Student: A serine set between an aspartate and an isoleucine marks the site on our target, a phosphopantetheine-binding protein from Ktedonobacter.

The target sequence is: MAKDSGQATVSSRVYEILRPYAEGIALTPETHLSDDLNIDSIELVEVGVALEKEFSNKRFTITGLKSCPTVQDLVKLVEQTVAAEQVQSV

The starting antibody Fv is: VH: EVKLQESGAELVKPGASVKLSCKASGYITTSAKMDWVKQRPGQGLEWIGNIKLGNGNTNYNEKFKNKATLTVDTSSSTAYMQLSSLTSDDSAVYYCARTQLILTDDSALLELFWGQGTSVTVSS VL: DIVMTQSQKFMSTSVGDRVSITCKASQNVDIFLSWYQQKPGKSPKPLIYWASTRYTGVPDRFTGSRSGTDFTLTISNVQSEDLADYFCEQIYSRPPTFGAGTKLELK

Co-folded model of the target and the binder:
């Protein structure tokens, strides 16, 4: 439930990236990327490329993506990555 | 090293079914997928579908969903493809292929292994 | 389905030459294009993935490039063992689809 009525929230944009994989599966925060959406490691790289394009070329490593078993985990990773604007300042 | 060993050549009658096998050796991950590809002389390559070796989940090319059935025996690391209601159009070489992802610190590399191919001939 | 078009069915070359083989996707496939080499009676040999990355063990003379939906495999300093069929594959959208191939021959 979005509190700030923003149109293109991080969550909604991630859901749109995952939609092609969801054939007949309702996307929920608890949806499992591998077990429910049948996303393999190669497809996870494709998701990573889509995320990098969607969020102004923020970097999403395959190792980071593999640490996200559910949609909720992926949304949190993306939110953290977007919020950390100065990741390379050090 | 990952090796894919496919079953031997098949000579079968029209209308029959055949079950091809592809045994993977070497390191095997639960997220690995086995792809199946058809090659007819002069007609190039067609993707049939794939199956996850860890849980049996499948994806099919719509063209083949009523022709091919993909299964896996996880205990033997063997993927199978059954082709049903065989016709002369099914005469081809069939390959299994496996892509493996190798993670490095900041990147990923792919390794791709093809089986040697299984020739299926449907006699008229 | 995404159609992968290799407009050149045959190309003639000489040892030492530089050749370029092209592949065009009917719609966006991003970088998710692979190149393969195949000799008669053998399974495909992987060359390039993600448009421009060589598989381990593939010689430096094989390079891949992308411009929009146009993809190119370039073979510099062609060797006699490079005479084969070459084809592309997109894996961006299901089903994965293959080009019909380009046969590289000696002059």

How do they meet?

Tutor: Every structure and binding outcome here is predicted by computation, and none is measured in a laboratory. Numbering is sequential along each chain. Antibody residues carry VH or VL, and the others are the target's. That serine is Ser41. VH CDR3 covers it and the hydrophobic Ile42, Val45 and Ile62, while VH lysines face Asn38, Asp40 and Glu43. VL reaches Glu46, Val49 and Lys53.

Student: Take that design as the reference until something beats it. Assume VH K33L is introduced. Is binding predicted to drop?

Tutor: Yes, it's predicted to drop. In CDR1, VH Lys33 hydrogen-bonds to the Asn38 backbone, rests against Asp40 and forms a salt bridge with Glu43. The mutant cannot be placed reliably, but leucine plausibly suits these polar surroundings poorly.

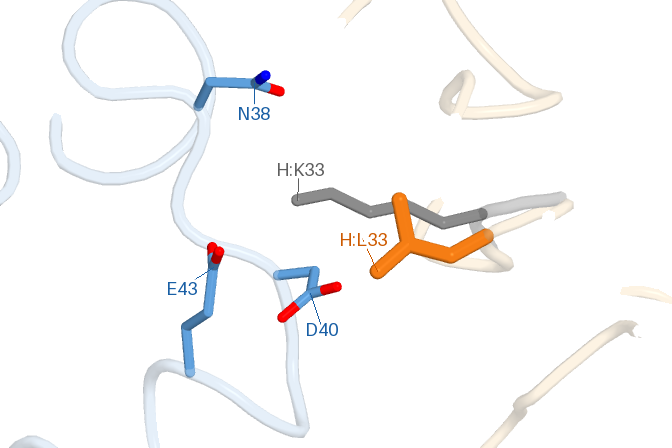
VH K33L, with the old side chain gray, the new one orange, and target Asn38, Asp40 and Glu43 blue. These views use one predicted model apiece and draw its polar contacts as dashes; a bond that most other predictions lack is treated as absent in the text.

Student: Before I put VH L101K on the order sheet, does it hurt binding?

Tutor: Yes, predicted binding suffers. VH Leu101 in CDR3 lies against Ser41 and Val45. No dependable binding arrangement emerges with lysine, perhaps because burying a charge beside Val45 is costly.

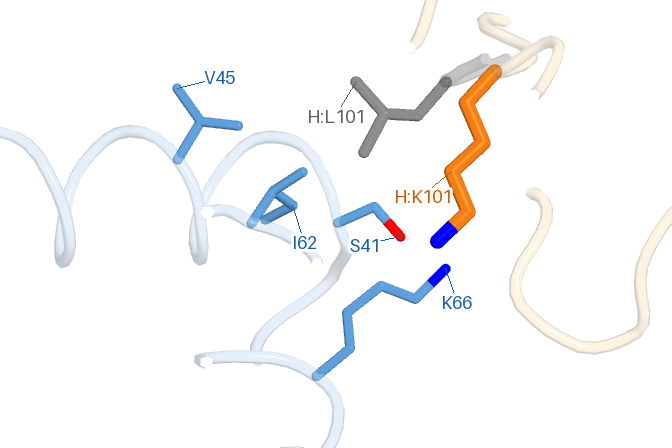
VH L101K with target Ser41, Val45, Ile62 and Lys66.

Student: Is VH K33Q likely to strengthen binding?

Tutor: Yes, that's the prediction, and this becomes the reference. Glutamine gives up the lysine's contacts, salt bridge included, and only grazes Ile42, so the contacts don't explain the gain. Given the leucine result, I infer that the position favors polarity without needing a charge.

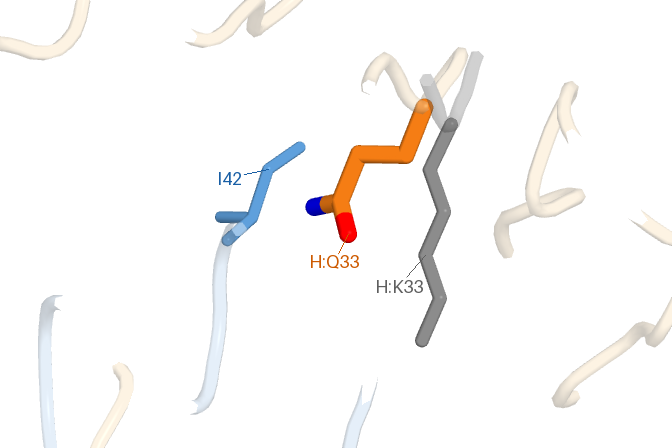
VH K33Q with target Ile42.

Student: Does VH E111L help or hurt?

Tutor: It hurts predicted binding badly. VH Glu111 in CDR3 has no lasting contact with the target, yet the mutant has no trustworthy placement. The glutamate may support the loop's shape.

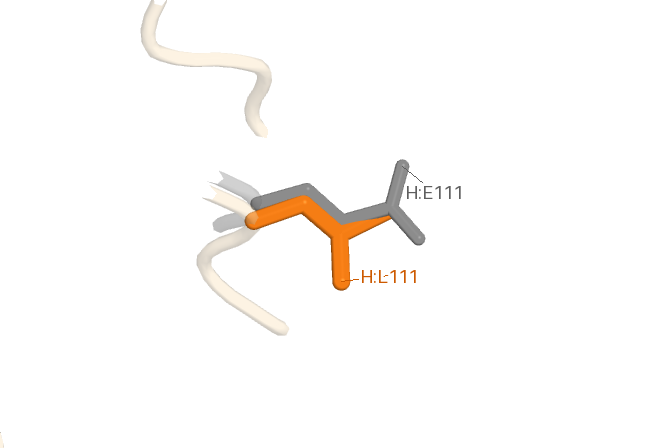
VH E111L, with no target residue near enough to draw.

Student: Would VH S31D/L103Y bind less well than the reference?

Tutor: No, it's predicted to bind better, and both mutations carry forward. In CDR1, VH Ser31 only brushes Ser41 and Ile42, whereas aspartate, a good acceptor, sits against Ser41 and hydrogen-bonds to it. In CDR3, VH Tyr103 keeps the leucine's contact with Ile62 and adds a hydrogen bond to Lys66, fitting for a ring tipped with a hydroxyl. Either or both could supply the gain.

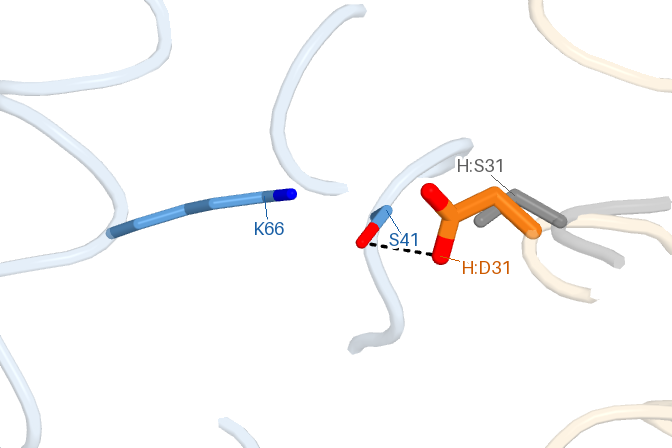
VH S31D with target Ser41 and Lys66.

Student: Suppose VL I91T goes in. Is binding predicted to fall?

Tutor: No, it's predicted to rise, giving a new reference. VL Ile91 in CDR3 skims Glu46. Threonine makes no consistent contact, but VL Trp50 gains a hydrogen bond to Glu46. A smaller, more polar neighbor may let that pair settle together.

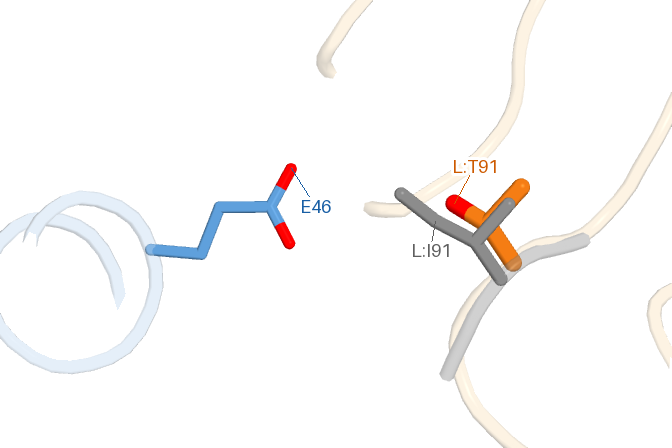
VL I91T with target Glu46.

Student: Before I order VH L110E/VL R94K, does it hurt binding?

Tutor: No, it's predicted to be essentially neutral, and the reference stays. Both positions lie in CDR3 loops. VH Leu110 lightly touches Ile42 and Glu46, and glutamate there puts like charge near Glu46. VL Arg94 pairs with Glu43 in this reference, while lysine pairs with Glu23. VL Ile31 gains contact with Val49, but the hydrogen bonds from VH Lys52 to the Asn38 backbone and VL Trp50 to Glu46 disappear. The contacts don't show why this costs so little.

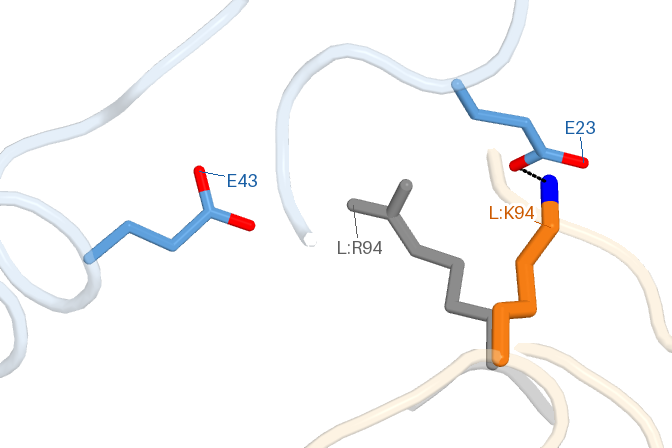
VL R94K with target Glu23 and Glu43.

Student: Is VH T99Y likely to strengthen binding?

Tutor: No, it's predicted to weaken it greatly. VH Thr99 in CDR3 fits against Ile42, which tyrosine hardly touches, although VL Ile31 picks up Val49. The ring may be hard to accommodate in this particular reference.

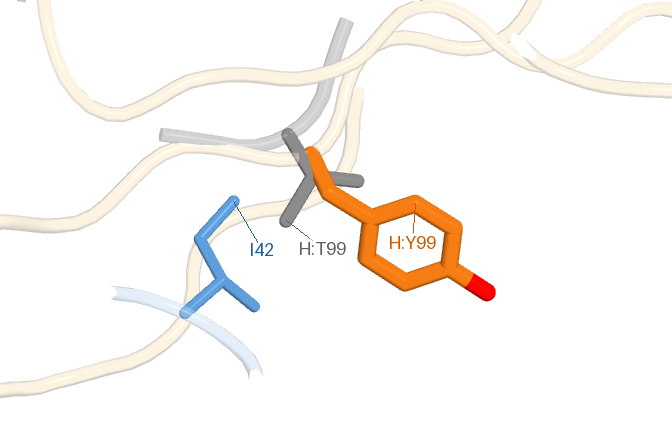
VH T99Y with target Ile42.

Student: Does VH K52R/VL Y92G help or hurt?

Tutor: It hurts severely in the prediction. VH Lys52 in CDR2 bonds to the Asn38 backbone, lies against Asp40 and forms a salt bridge with Glu43. Arginine instead hydrogen-bonds to Ser34 and the Ile39 backbone. Glycine removes the CDR3 contact between VL Tyr92 and Pro20. The antibody shifts, gaining contacts that include a salt bridge from VH Asp31 to Lys66, while VH Ala108 leaves Val45. Either mutation could be responsible.

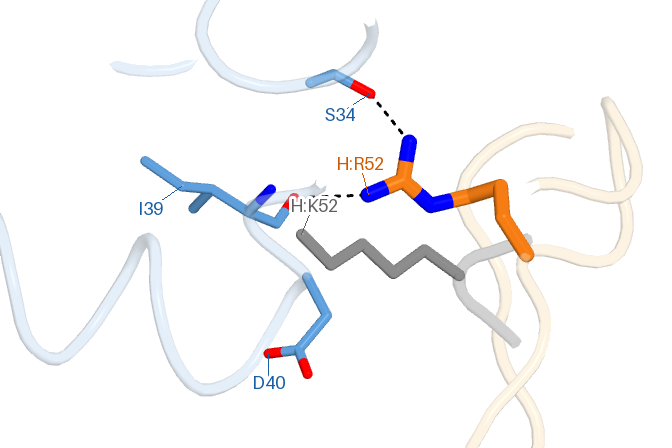
VH K52R with target Ser34, Ile39 and Asp40.

Student: Would VL T53N bind less well than the reference?

Tutor: Yes, less well, as modelled. Neither side chain at this CDR2 position holds a target contact, but nearby VL Trp50 loses its hydrogen bond to Glu46. The threonine may help position that tryptophan.

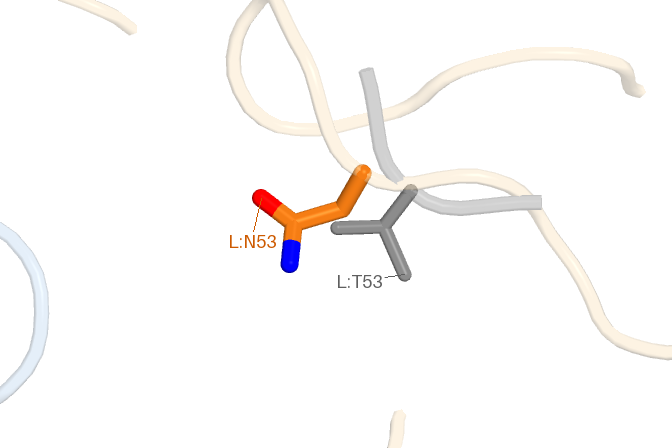
VL T53N, with no target residue near enough to draw.

Student: Assume VL S93E is introduced. Is binding predicted to drop?

Tutor: No, it's predicted to stay level, so the reference stands. Neither serine nor glutamate at this CDR3 position engages the target steadily, which probably explains the tolerance.

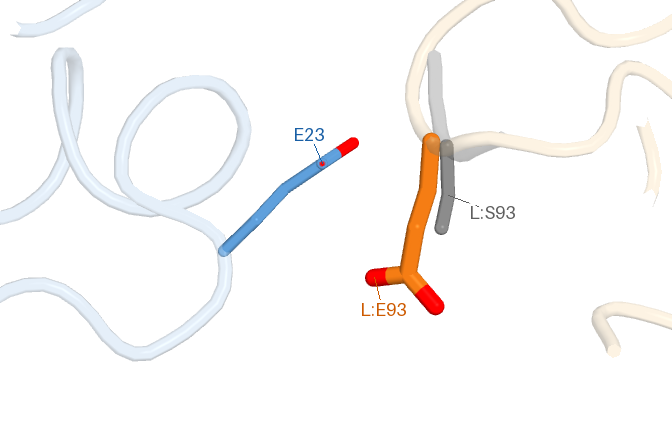
VL S93E with target Glu23.

Student: Before VL I31K goes on the order sheet, does it hurt?

Tutor: Yes, computed binding suffers. VL Ile31 in CDR1 leans on Lys53, whereas lysine just brushes Val49. The antibody moves, forming hydrogen bonds from VH Asn50 to Asp40 and VH Asn57 to the Ser34 backbone, but losing those from VH Asp31 to Ser41 and VH Lys52 to the Asn38 backbone. Repulsion from Lys53 may drive the move.

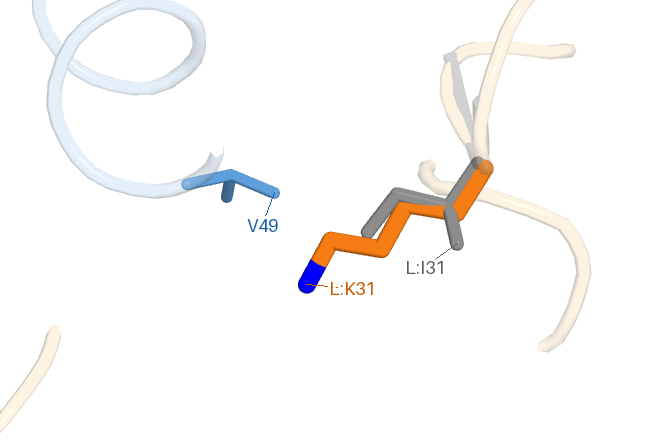
VL I31K with target Val49.

Student: Is VH L109R/VL P95L likely to strengthen binding?

Tutor: Yes, it's expected to, and both mutations join the reference. Neither CDR3 position has a stable target contact before or after. Elsewhere, VL Arg94 now lies against Tyr21 and hydrogen-bonds to its backbone, and VL Ile31 reaches Val49. Replacing the proline might free the adjacent VL Arg94, but the credit can't be assigned to either mutation.

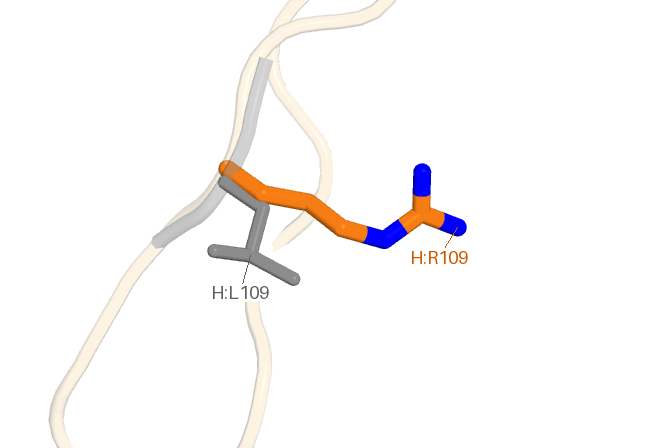
VH L109R, with no target residue near enough to draw.

Student: Does VH T99Y/VL S93E help or hurt?

Tutor: Neither, by prediction, so it isn't kept. Tyrosine again loosens contact with Ile42, and glutamate grazes Pro20. VL Arg94 loses its bond to Tyr21, but VH Asp106 settles against Ile62 and hydrogen-bonds to the backbone there and at Thr63. That may offset the tyrosine's cost. The reference has changed since VH T99Y alone, so this doesn't establish a rescue by VL S93E.

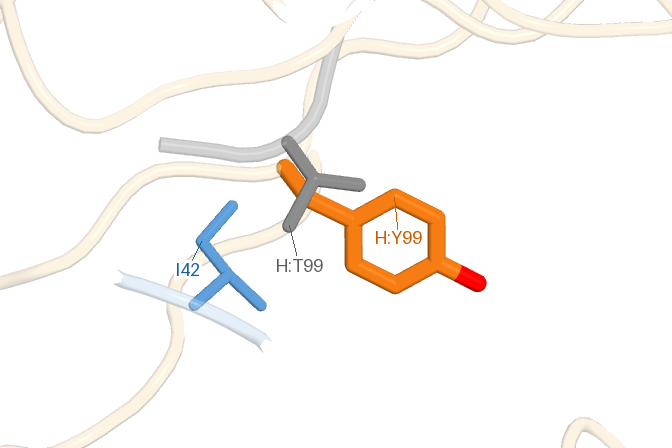
VH T99Y with target Ile42.

Student: Would VH E111L/VL S93E bind less well than the reference?

Tutor: Yes, it's predicted to bind far less well. Neither original residue holds on to the target, and the mutant can't be positioned with confidence. The single mutants point to the loss of VH Glu111 as the likelier cause.

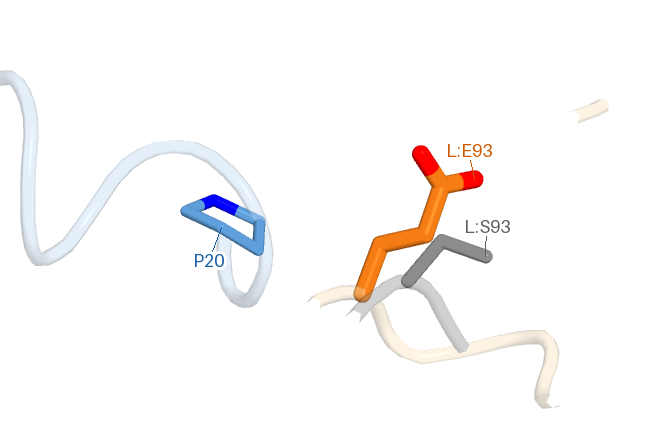
VL S93E with target Pro20.

Student: Suppose VH Q33Y/K52R goes in. Is binding predicted to drop?

Tutor: Yes, the predicted drop is large. In this reference, VH Gln33 hydrogen-bonds to Asp40 and touches Ile42, while VH Lys52 forms salt bridges with Asp40 and Glu43. Tyrosine bonds to Asn38 and rests on Asp40, but arginine merely skims Ser34 and Asn38. Packing is also lost at Ser41, Val45 and Ala50, though gained at Val49. Both mutants containing VH K52R fare badly, which suggests lysine fits these acids better, but neither isolates it.

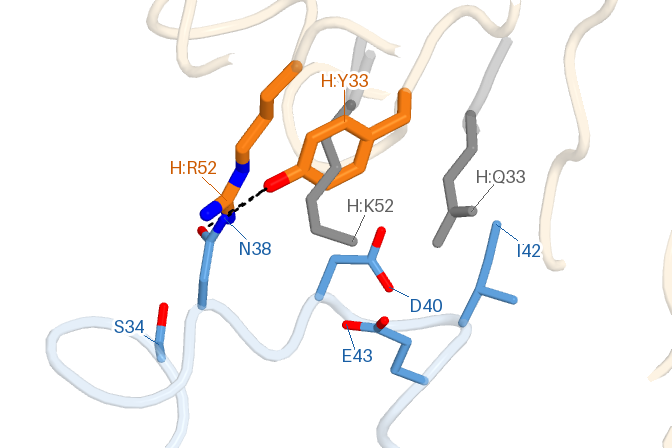
VH Q33Y/K52R with target Ser34, Asn38, Asp40, Ile42 and Glu43.

Student: Before I order VH N59W/L101S, does it hurt binding?

Tutor: No, the prediction is essentially neutral, and the reference is unchanged. In CDR2, tryptophan turns the faint contact of VH Asn59 with Asn38 into a close one. Serine gives up the snug fit of VH Leu101 against Ser41, Ile42 and Val45, only brushing the latter two. A gain and a loss may cancel, or both may be small.

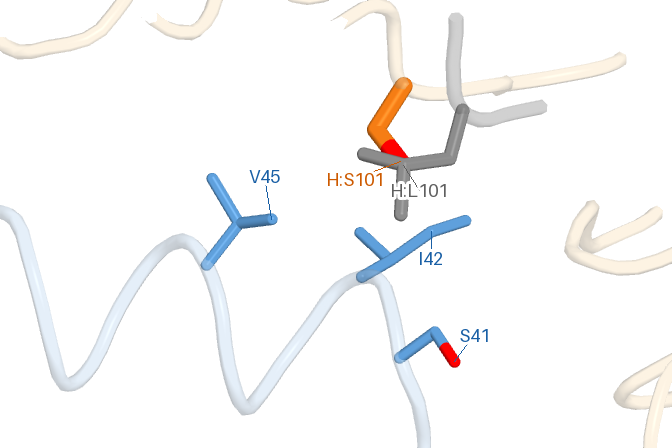
VH L101S with target Ser41, Ile42 and Val45.

Student: Is VL S93E alone likely to strengthen binding in the current reference?

Tutor: No, it's again predicted to be neutral and isn't kept. Glutamate grazes Pro20, where serine has no regular contact. VL Arg94 trades its bond to the Tyr21 backbone for a salt bridge with Glu23, possibly an even exchange.

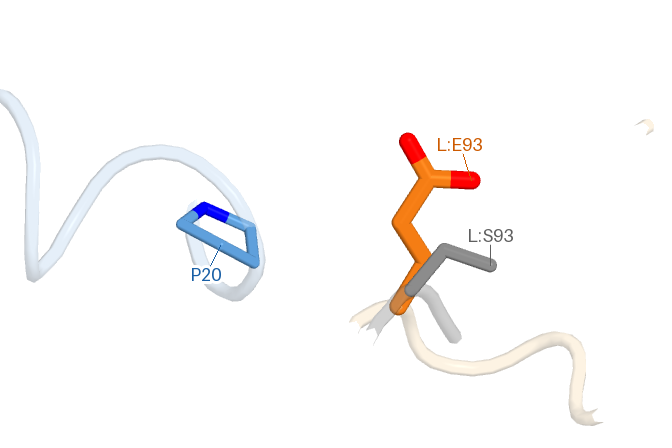
VL S93E with target Pro20.

Student: Which design comes out best overall?

Tutor: The one carrying VH S31D/K33Q/L103Y/L109R and VL I91T/P95L. It's predicted to bind far better than the start, and its interface is modelled with confidence.

Its sequence is: VH: EVKLQESGAELVKPGASVKLSCKASGYITTDAQMDWVKQRPGQGLEWIGNIKLGNGNTNYNEKFKNKATLTVDTSSSTAYMQLSSLTSDDSAVYYCARTQLIYTDDSARLELFWGQGTSVTVSS VL: DIVMTQSQKFMSTSVGDRVSITCKASQNVDIFLSWYQQKPGKSPKPLIYWASTRYTGVPDRFTGSRSGTDFTLTISNVQSEDLADYFCEQTYSRLPTFGAGTKLELK

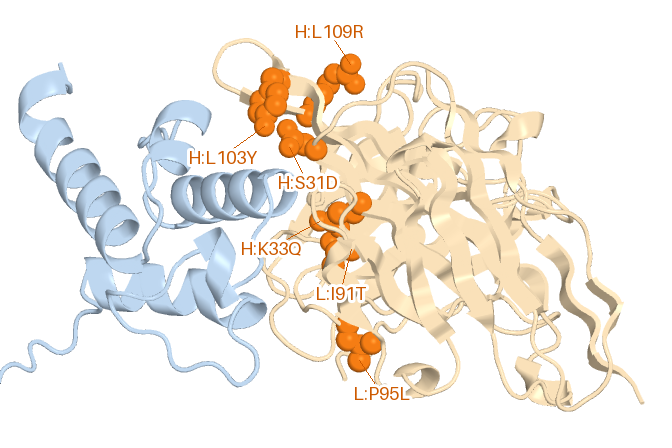
The final complex, with the target pale blue, the antibody pale orange, and side chains that differ from the start as orange spheres.

Student: So what does this target want from a binder?

Tutor: Around Asn38, Asp40, Ser41 and Glu43, the predictions favor polar partners: VH Lys52 for the acids, neutral VH Gln33 and VH Asn57 for hydrogen bonds, and an acceptor such as VH Asp31 for the serine. VL Arg94 adds a salt bridge to Glu43 and bonds to the target's backbone.

Over Ile42, Val45 and Ile62, they favor uncharged cover from VH Thr99, VH Leu101, VH Ala108 and VH Tyr103, which also reaches Lys66. From Glu46 to Lys53, they favor aromatic VL Trp50 and VL Phe32, hydrophobic VL Ile31 and acidic VL Asp30, while VL Tyr92 covers Pro20. Small, polar VL Thr91 and VL Thr53 appear to support the tryptophan's bond to Glu46.

They disfavor lysine at VH 101 or VL 31 and leucine at VH 33. Arginine at VH 52, tyrosine at VH 33 and glycine at VL 92 are suspect, though seen only in pairs, and tyrosine at VH 99 is neutral at best. They also favor keeping VH Glu111, which seems to matter even without a lasting target contact.